Designing an antibody Fv against a DUF1659 protein

The target is a DUF1659 domain-containing protein from Bacillales: MAAFNFDSASLKISYVTGVNEQGKAIVTSKTYRNVRDNVEASVVLSVVQAIASLSRYDFLLAEKTETETVDA

The starting Fv is: VH: EVQLVQSGAEVKKPGSSVKVSCKASGGTFSRHIISWVRQAPGQGLEWMGVIFIALGATNYAQKFQGRVTITADESTSTAYMELSSLRSEDTAVYYCARGFRTISALSSWGQGTLVTVSS VL: NFMLTQPHSVSESPGKTVTISCTRSSGSIGSSLVQWYQQRPGSAPTTVIYENNKRPSGVPDRFSGSIDSSSNSASLTISGLKTEDEADYYCQSFDVKDIARVFGGGTKLTVL

In silico complex, binder last:
Amino acid sequence: MAAFNFDSASLKISYVTGVNEQGKAIVTSKTYRNVRDNVEASVVLSVVQAIASLSRYDFLLAEKTETETVDA
Amino acid sequence: EVQLVQSGAEVKKPGSSVKVSCKASGGTFSRHIISWVRQAPGQGLEWMGVIFIALGATNYAQKFQGRVTITADESTSTAYMELSSLRSEDTAVYYCARGFRTISALSSWGQGTLVTVSS
Amino acid sequence: NFMLTQPHSVSESPGKTVTISCTRSSGSIGSSLVQWYQQRPGSAPTTVIYENNKRPSGVPDRFSGSIDSSSNSASLTISGLKTEDEADYYCQSFDVKDIARVFGGGTKLTVL
Repeated sequence: MAAFNFDSASLKISYVTGVNEQGKAIVTSKTYRNVRDNVEASVVLSVVQAIASLSRYDFLLAEKTETETVDA
Repeated sequence: EVQLVQSGAEVKKPGSSVKVSCKASGGTFSRHIISWVRQAPGQGLEWMGVIFIALGATNYAQKFQGRVTITADESTSTAYMELSSLRSEDTAVYYCARGFRTISALSSWGQGTLVTVSS
Repeated sequence: NFMLTQPHSVSESPGKTVTISCTRSSGSIGSSLVQWYQQRPGSAPTTVIYENNKRPSGVPDRFSGSIDSSSNSASLTISGLKTEDEADYYCQSFDVKDIARVFGGGTKLTVL
């Protein structure tokens, strides 16, 4: 039976850091590599919110990118 | 209350690597966010990087990118910092540290590990 | 990326008040939280102020922290100075863009 196997994951966290002259949000992002398999969204959210509390920046979104291999 | 206990002092030759351990007790290890900070003799504190153990993710100061690796072993409640391609200017006391009630302050520090790099 | 600049040394007599400054080179000092650490010779640092102006349990109320946006700086103030306060003091803030801690260069406090 074919199966997907976890290979790697990364997490891109985006914050609103300002507003441009047109009133559009300025977004700054930080990518974390080597994210472990099966990290729950609730855990990600709690870490992101803790990091955001260190500054005045508003958390915008977090994106998880996962790479899997297919084996037979 | 979290306690951090580090491995003992090391003497290293230039070009080699060192791996310092930091065993945590108290609290839930997977929820720790552990930073590594070094201090050369007579110098100030210098942040090296952090591990978010719950994520398995790390972030390194640009100065150390490519030479430092921070890891954690949940089965032993131990974090590690490995610094490669050692030079004499890497001689320092290396600390692991984390916050207690908030991540803003590094309120719990290990005792420090002296690493001496000499030819 | 920014730097935090502290005076190299300060001194004052017992019973007096000393203020140690921590000036941010770029971006606003108020954009992220500031911590202060005390370090005695041969020891790991300990926290005396966190989140700009909060004291951990066990730190005397003669230690206080403040932010001054006009000079773009943070300050640690120690009143009723005691000889036991003689130590190195470091400010620390965050570069939240890179999620990195930035330490000031440190200030040696001498109590004469």

H: and L: mark the binder's heavy and light chains, and unprefixed residues belong to the target. Numbering runs sequentially along each chain.

The site combines a hydrophobic helical face (V44, V47, A50, I51, L54) with strand residues such as K30 and Y32 and loops bearing R36 and R56. All structures and outcomes here are computed predictions that no measurement has verified. Each variant is built on the current lead, initially the starting Fv, and only improvements carry forward.

1. Problem: Does the H:A105V plus L:R101E variant show enhanced affinity over the current lead? Solution: No, predicted affinity is diminished. Neither original residue, in CDR-H3 and CDR-L3 respectively, contacts the target steadily, and the variant cannot be placed reliably, so contacts leave the loss unexplained.

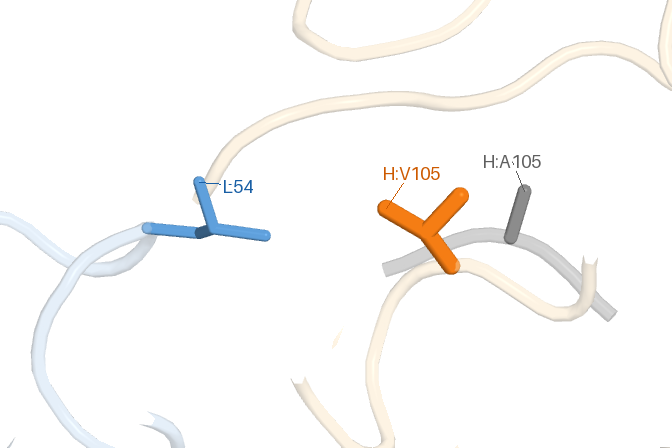
H:A105V is shown near L54, with the old side chain gray, the new one orange and the target blue. In every panel, a dashed line is a polar contact in that particular model; the text counts only contacts that most of the models share.

2. Problem: Is the H:S104F variant a stronger binder than the current lead? Solution: No, it is predicted to be weaker. This CDR-H3 serine only grazes L54, and with phenylalanine the binding geometry becomes uncertain. There may be too little room for a ring.

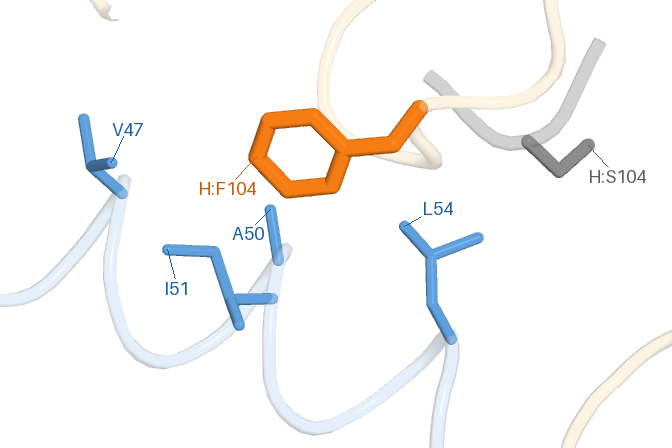
H:S104F is shown with target V47, A50, I51 and L54.

3. Problem: Does L:D98S strengthen binding to the target? Solution: No, modelled binding stays about the same, and the substitution is dropped. Either side chain in CDR-L3 just brushes K30, suggesting that the negative charge adds little. Elsewhere, H:L55 trades V44 for L11, H:N59 leaves Y32, and L:S31 loses its backbone hydrogen bond with R56.

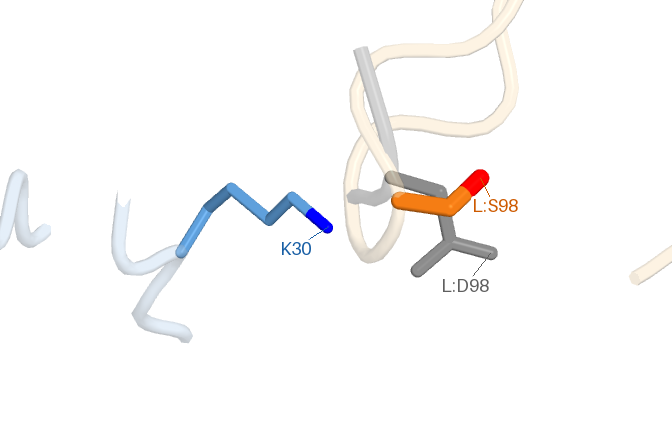
L:D98S is shown with target K30.

4. Problem: Could you tell me whether the H:S104Y variant loses or gains affinity? Solution: It loses predicted affinity. Serine's glancing contact with L54 gives way to an unresolved arrangement. As with phenylalanine, aromatic bulk seems unwelcome beside the helix.

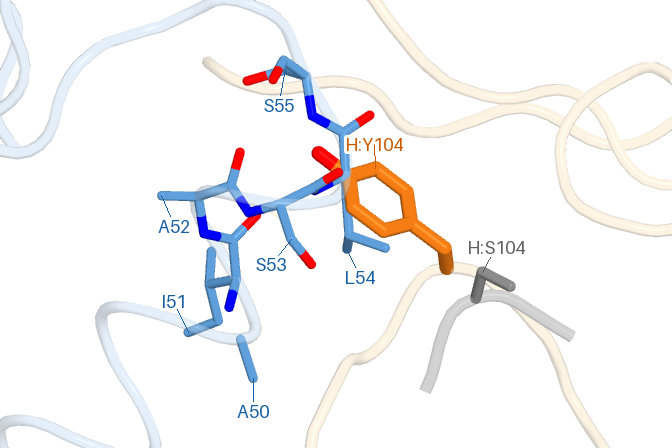
H:S104Y is overlaid on the earlier pose, with target A50, I51, A52, S53, L54 and S55.

5. Problem: Are H:F52Y and L:F94D together likely to make the binder stickier? Solution: No, it is expected to be less sticky. H:F52 in CDR-H2 rests against Y32, V47 and I51, and L:F94 in CDR-L3 against L54. The variant has no dependable placement. Burying a hydroxyl or a charge here is probably costly, though their effects cannot be separated.

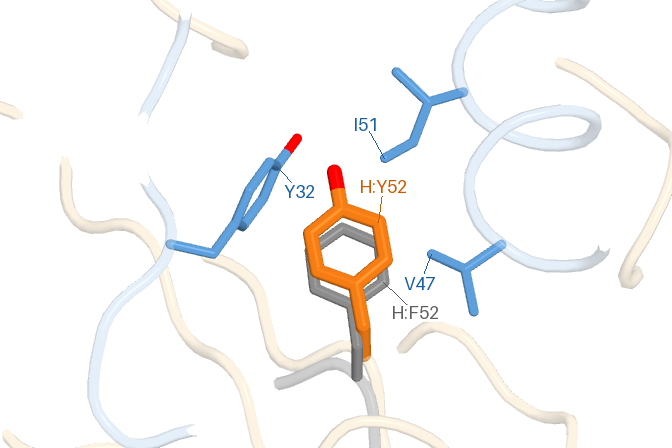
H:F52Y is shown with target Y32, V47 and I51.

6. Problem: Does the H:F52W variant show enhanced affinity over the current lead? Solution: No, computed affinity is diminished, and the new contacts are uncertain. Tryptophan is still aromatic but larger, which suggests that the space among Y32, V47 and I51 fits phenylalanine closely.

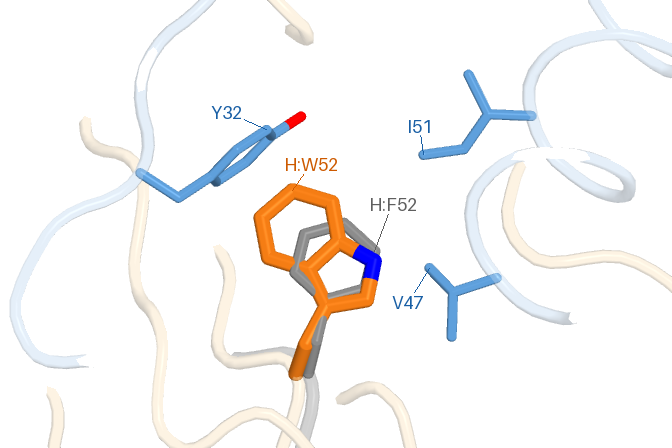
H:F52W is shown with target Y32, V47 and I51.

7. Problem: Is the H:L55N variant a stronger binder than the current lead? Solution: No, it is modelled as weaker. This CDR-H2 leucine lies against V44 and V47 while its backbone hydrogen-bonds with that of R36. Asparagine yields no convincing complex, plausibly because its polar amide is a poor partner for the valines.

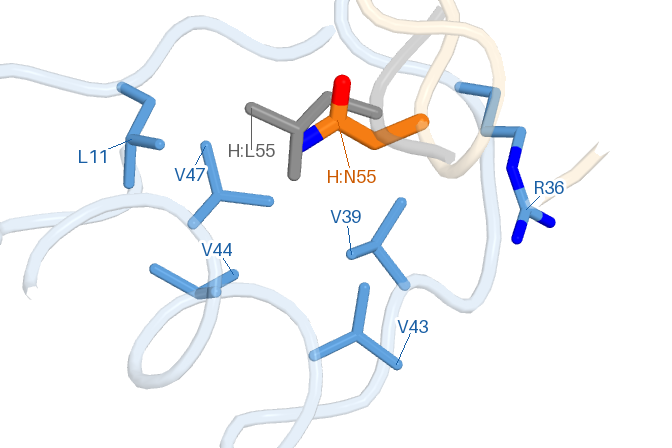
H:L55N is overlaid on the earlier pose, with target L11, R36, V39, V43, V44 and V47.

8. Problem: Does L:I99Q strengthen binding to the target? Solution: Yes, it strengthens predicted binding, and this variant becomes the current lead. In CDR-L3, isoleucine touches Y32 and I51, whereas glutamine lies against K30 and Y32 and hydrogen-bonds to Y32. That polar pairing may outweigh the contacts lost elsewhere: H:A57 with Y32, and both L:S32 and L:V96 with S55.

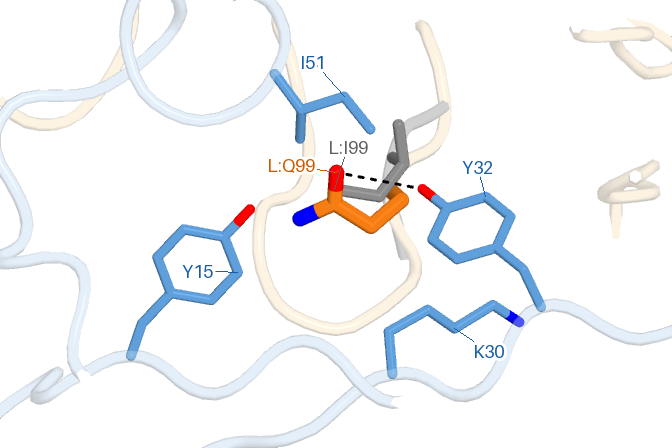
L:I99Q is shown with target Y15, K30, Y32 and I51.

9. Problem: Does the H:L55W variant lose or gain affinity relative to the current lead? Solution: It loses computed affinity. Tryptophan keeps leucine's contacts and also reaches L11, I13, Y32 and V48. Meanwhile, L:F94 meets I51 and L:Q99 hydrogen-bonds to Y15. These gains do not explain the loss, a reminder that more contact need not mean a better design.

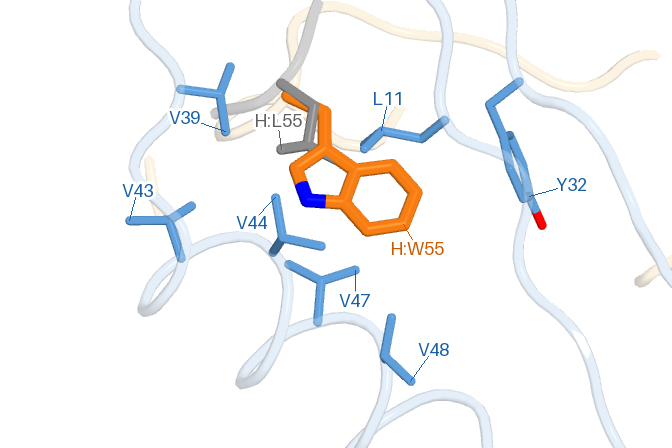
H:L55W is shown with target L11, Y32, V39, V43, V44, V47 and V48.

10. Problem: Are H:S104F and L:D98K together likely to make the binder stickier? Solution: No, it is predicted to be far less sticky. The original residues skim L54 and K30 respectively, and the variant's position is unclear. Phenylalanine is already unfavorable alone, and lysine might add repulsion from K30.

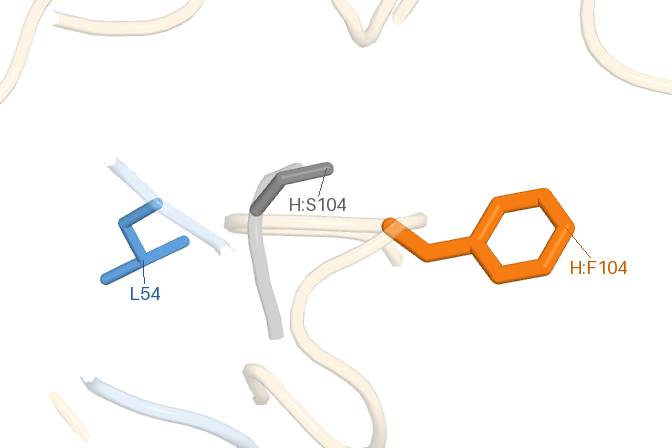
H:S104F is overlaid on the earlier pose, with target L54.

11. Problem: Does the H:F52G plus L:L33I variant show enhanced affinity? Solution: No, predicted affinity is greatly diminished, and no trustworthy complex emerges. Glycine removes the ring that meets Y32, V47 and I51. In CDR-L1, isoleucine branches closer to the backbone and might disturb the packing and backbone hydrogen bond between L:L33 and L54. Either or both could be responsible.

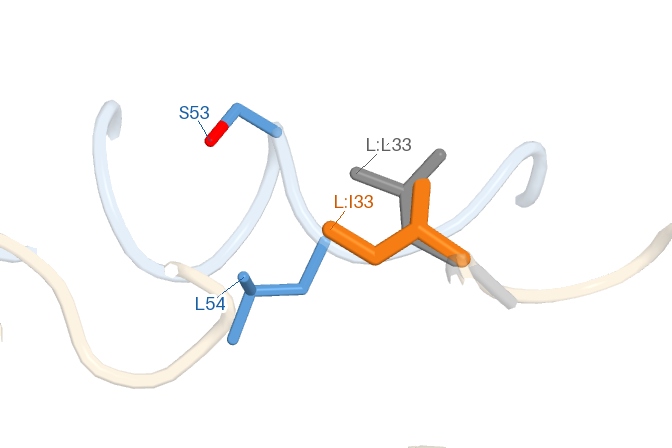
L:L33I is overlaid on the earlier pose, with target S53 and L54.

12. Problem: Is the L:N52E variant a stronger binder than the current lead? Solution: Yes, it is predicted to be stronger and takes over as lead. The CDR-L2 asparagine has no lasting target contact, but the longer, negatively charged glutamate forms a salt bridge with R56. This probably more than offsets H:I103 losing contact with I51.

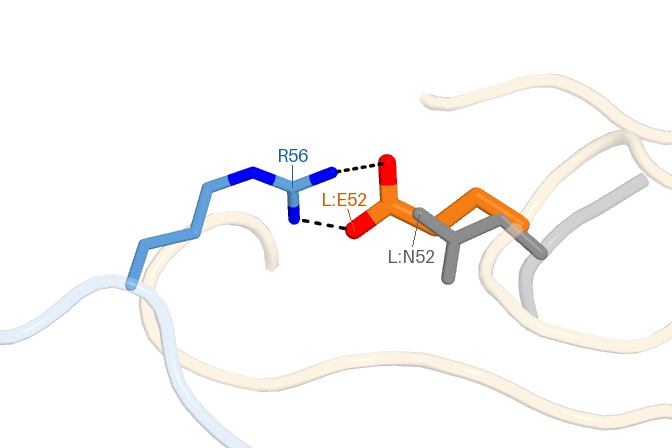
L:N52E is shown with target R56.

13. Problem: Do H:R31D and H:L55W together strengthen binding? Solution: Yes, they strengthen modelled binding, and both carry forward. In CDR-H1, arginine grazes V43 and S46, while aspartate makes no steady contact. Tryptophan retains leucine's contacts and adds L11, I13, Y32, V48 and I51, spanning strand and helix. Since H:L55W alone loses in variant 9, the gain may come from H:R31D, or from tryptophan working differently alongside H:D31 or L:E52.

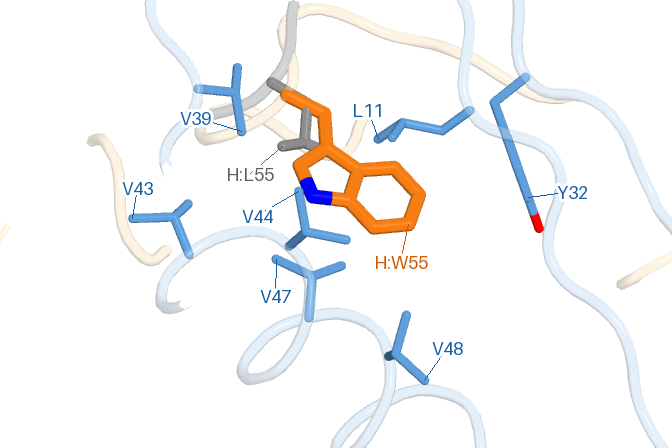
H:L55W is shown with target L11, Y32, V39, V43, V44, V47 and V48.

14. Problem: Could you tell me whether the H:T102H variant loses or gains affinity? Solution: Neither gain nor loss is predicted, so threonine stays. Neither residue at this CDR-H3 position engages the target steadily, which may explain the tolerance.

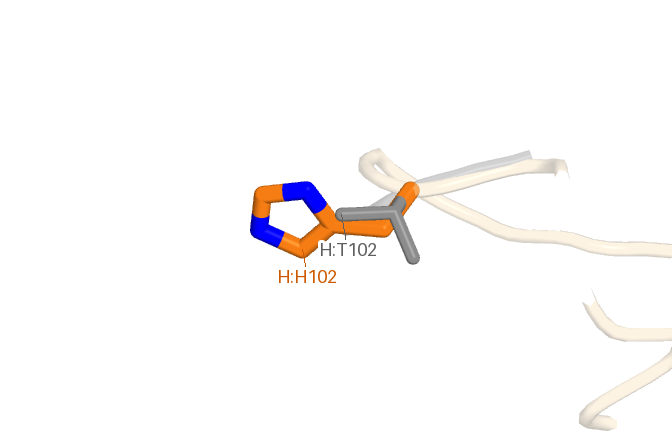
H:T102H is shown with no target residue close enough to draw.

15. Problem: Are H:I33L and L:F94R together likely to make the binder stickier? Solution: No, it is expected to be much less sticky. H:I33 in CDR-H1 brushes V47 and A50, L:F94 sits against I51 and L54, and the new contacts cannot be assigned reliably. As in variant 5, a charge facing the hydrophobic helix is a plausible cause, though neither variant isolates it.

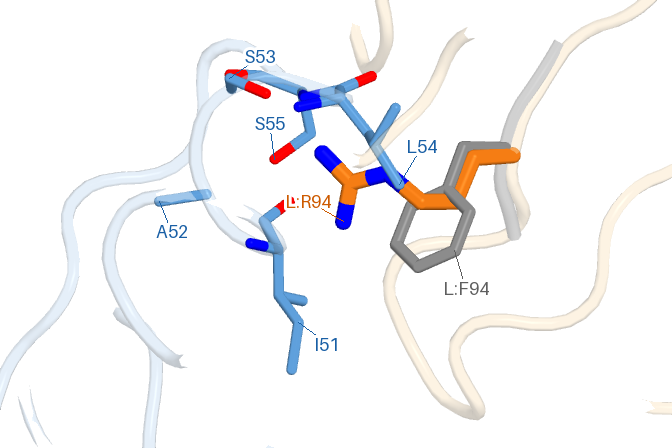
L:F94R is overlaid on the earlier pose, with target I51, A52, S53, L54 and S55.

16. Problem: Does the L:R101W variant show enhanced affinity over the current lead? Solution: No, computed affinity is diminished. Tryptophan settles against L54, which arginine only skims, but H:N59 loses its packing with Y32. The bulky ring may shift the fit elsewhere.

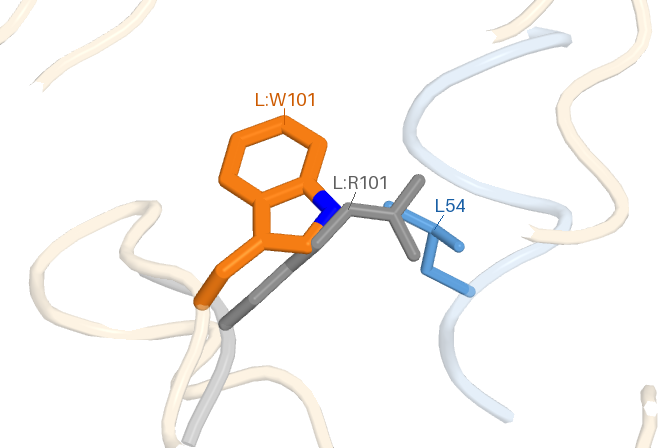
L:R101W is shown with target L54.

17. Problem: Is the L:Q99L plus L:R101V variant a stronger binder than the current lead? Solution: No, it is predicted to be far weaker, with no well-defined binding mode. Leucine cannot supply glutamine's side-chain hydrogen bonding near Y32, and valine removes arginine's length and charge near L54. Both may contribute.

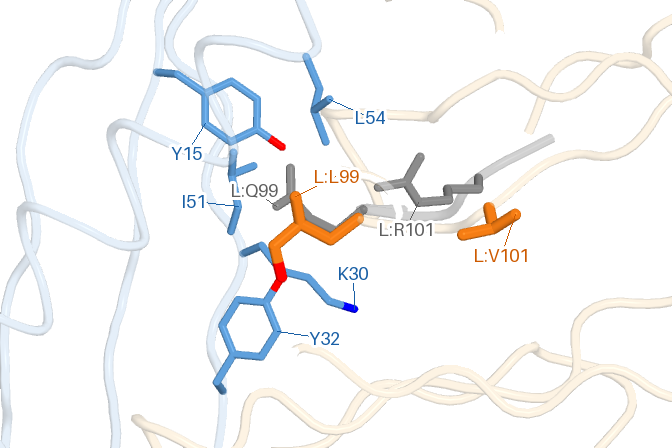
L:Q99L and L:R101V are shown with target Y15, K30, Y32, I51 and L54.

The best design is variant 13, carrying H:R31D, H:L55W, L:N52E and L:I99Q. It is predicted to be far better than the start, with a confidently modelled interface.

Its sequence is: VH: EVQLVQSGAEVKKPGSSVKVSCKASGGTFSDHIISWVRQAPGQGLEWMGVIFIAWGATNYAQKFQGRVTITADESTSTAYMELSSLRSEDTAVYYCARGFRTISALSSWGQGTLVTVSS VL: NFMLTQPHSVSESPGKTVTISCTRSSGSIGSSLVQWYQQRPGSAPTTVIYEENKRPSGVPDRFSGSIDSSSNSASLTISGLKTEDEADYYCQSFDVKDQARVFGGGTKLTVL

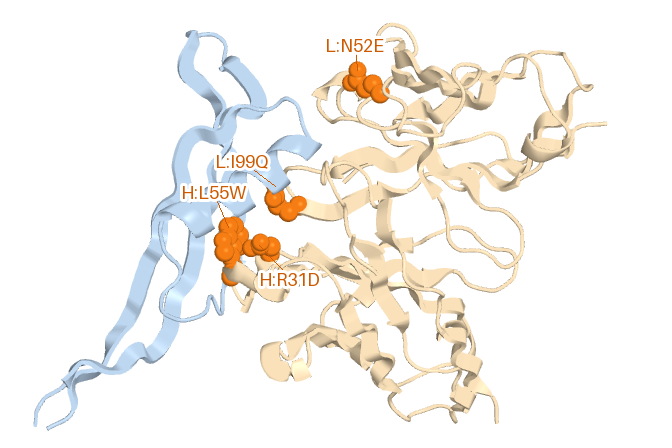
The final complex shows the target in pale blue, the binder in pale orange and the substituted side chains as orange spheres.

The predictions favor hydrophobic side chains over the target helix: H:F52 against V47, I51 and nearby Y32, H:I103 against A50 and L54, and L:F94 and L:L33 around L54. H:55 also favors a hydrophobic residue, although tryptophan features in a gain only alongside H:D31 and L:E52.

Around this core, they favor matched polar partners: the amide of L:Q99 for Y32, the amide of H:N59 for K30, and the acid of L:E52 for R56. Backbone hydrogen bonds tie CDR-H2 to R36, and CDR-L1 to L54 and R56.

They disfavor aromatic bulk at H:104, asparagine at H:55, and the tested replacements of H:F52 and L:R101, though only tryptophan is tried alone at those two positions. Charge at L:94 also looks best avoided, on the evidence of paired substitutions.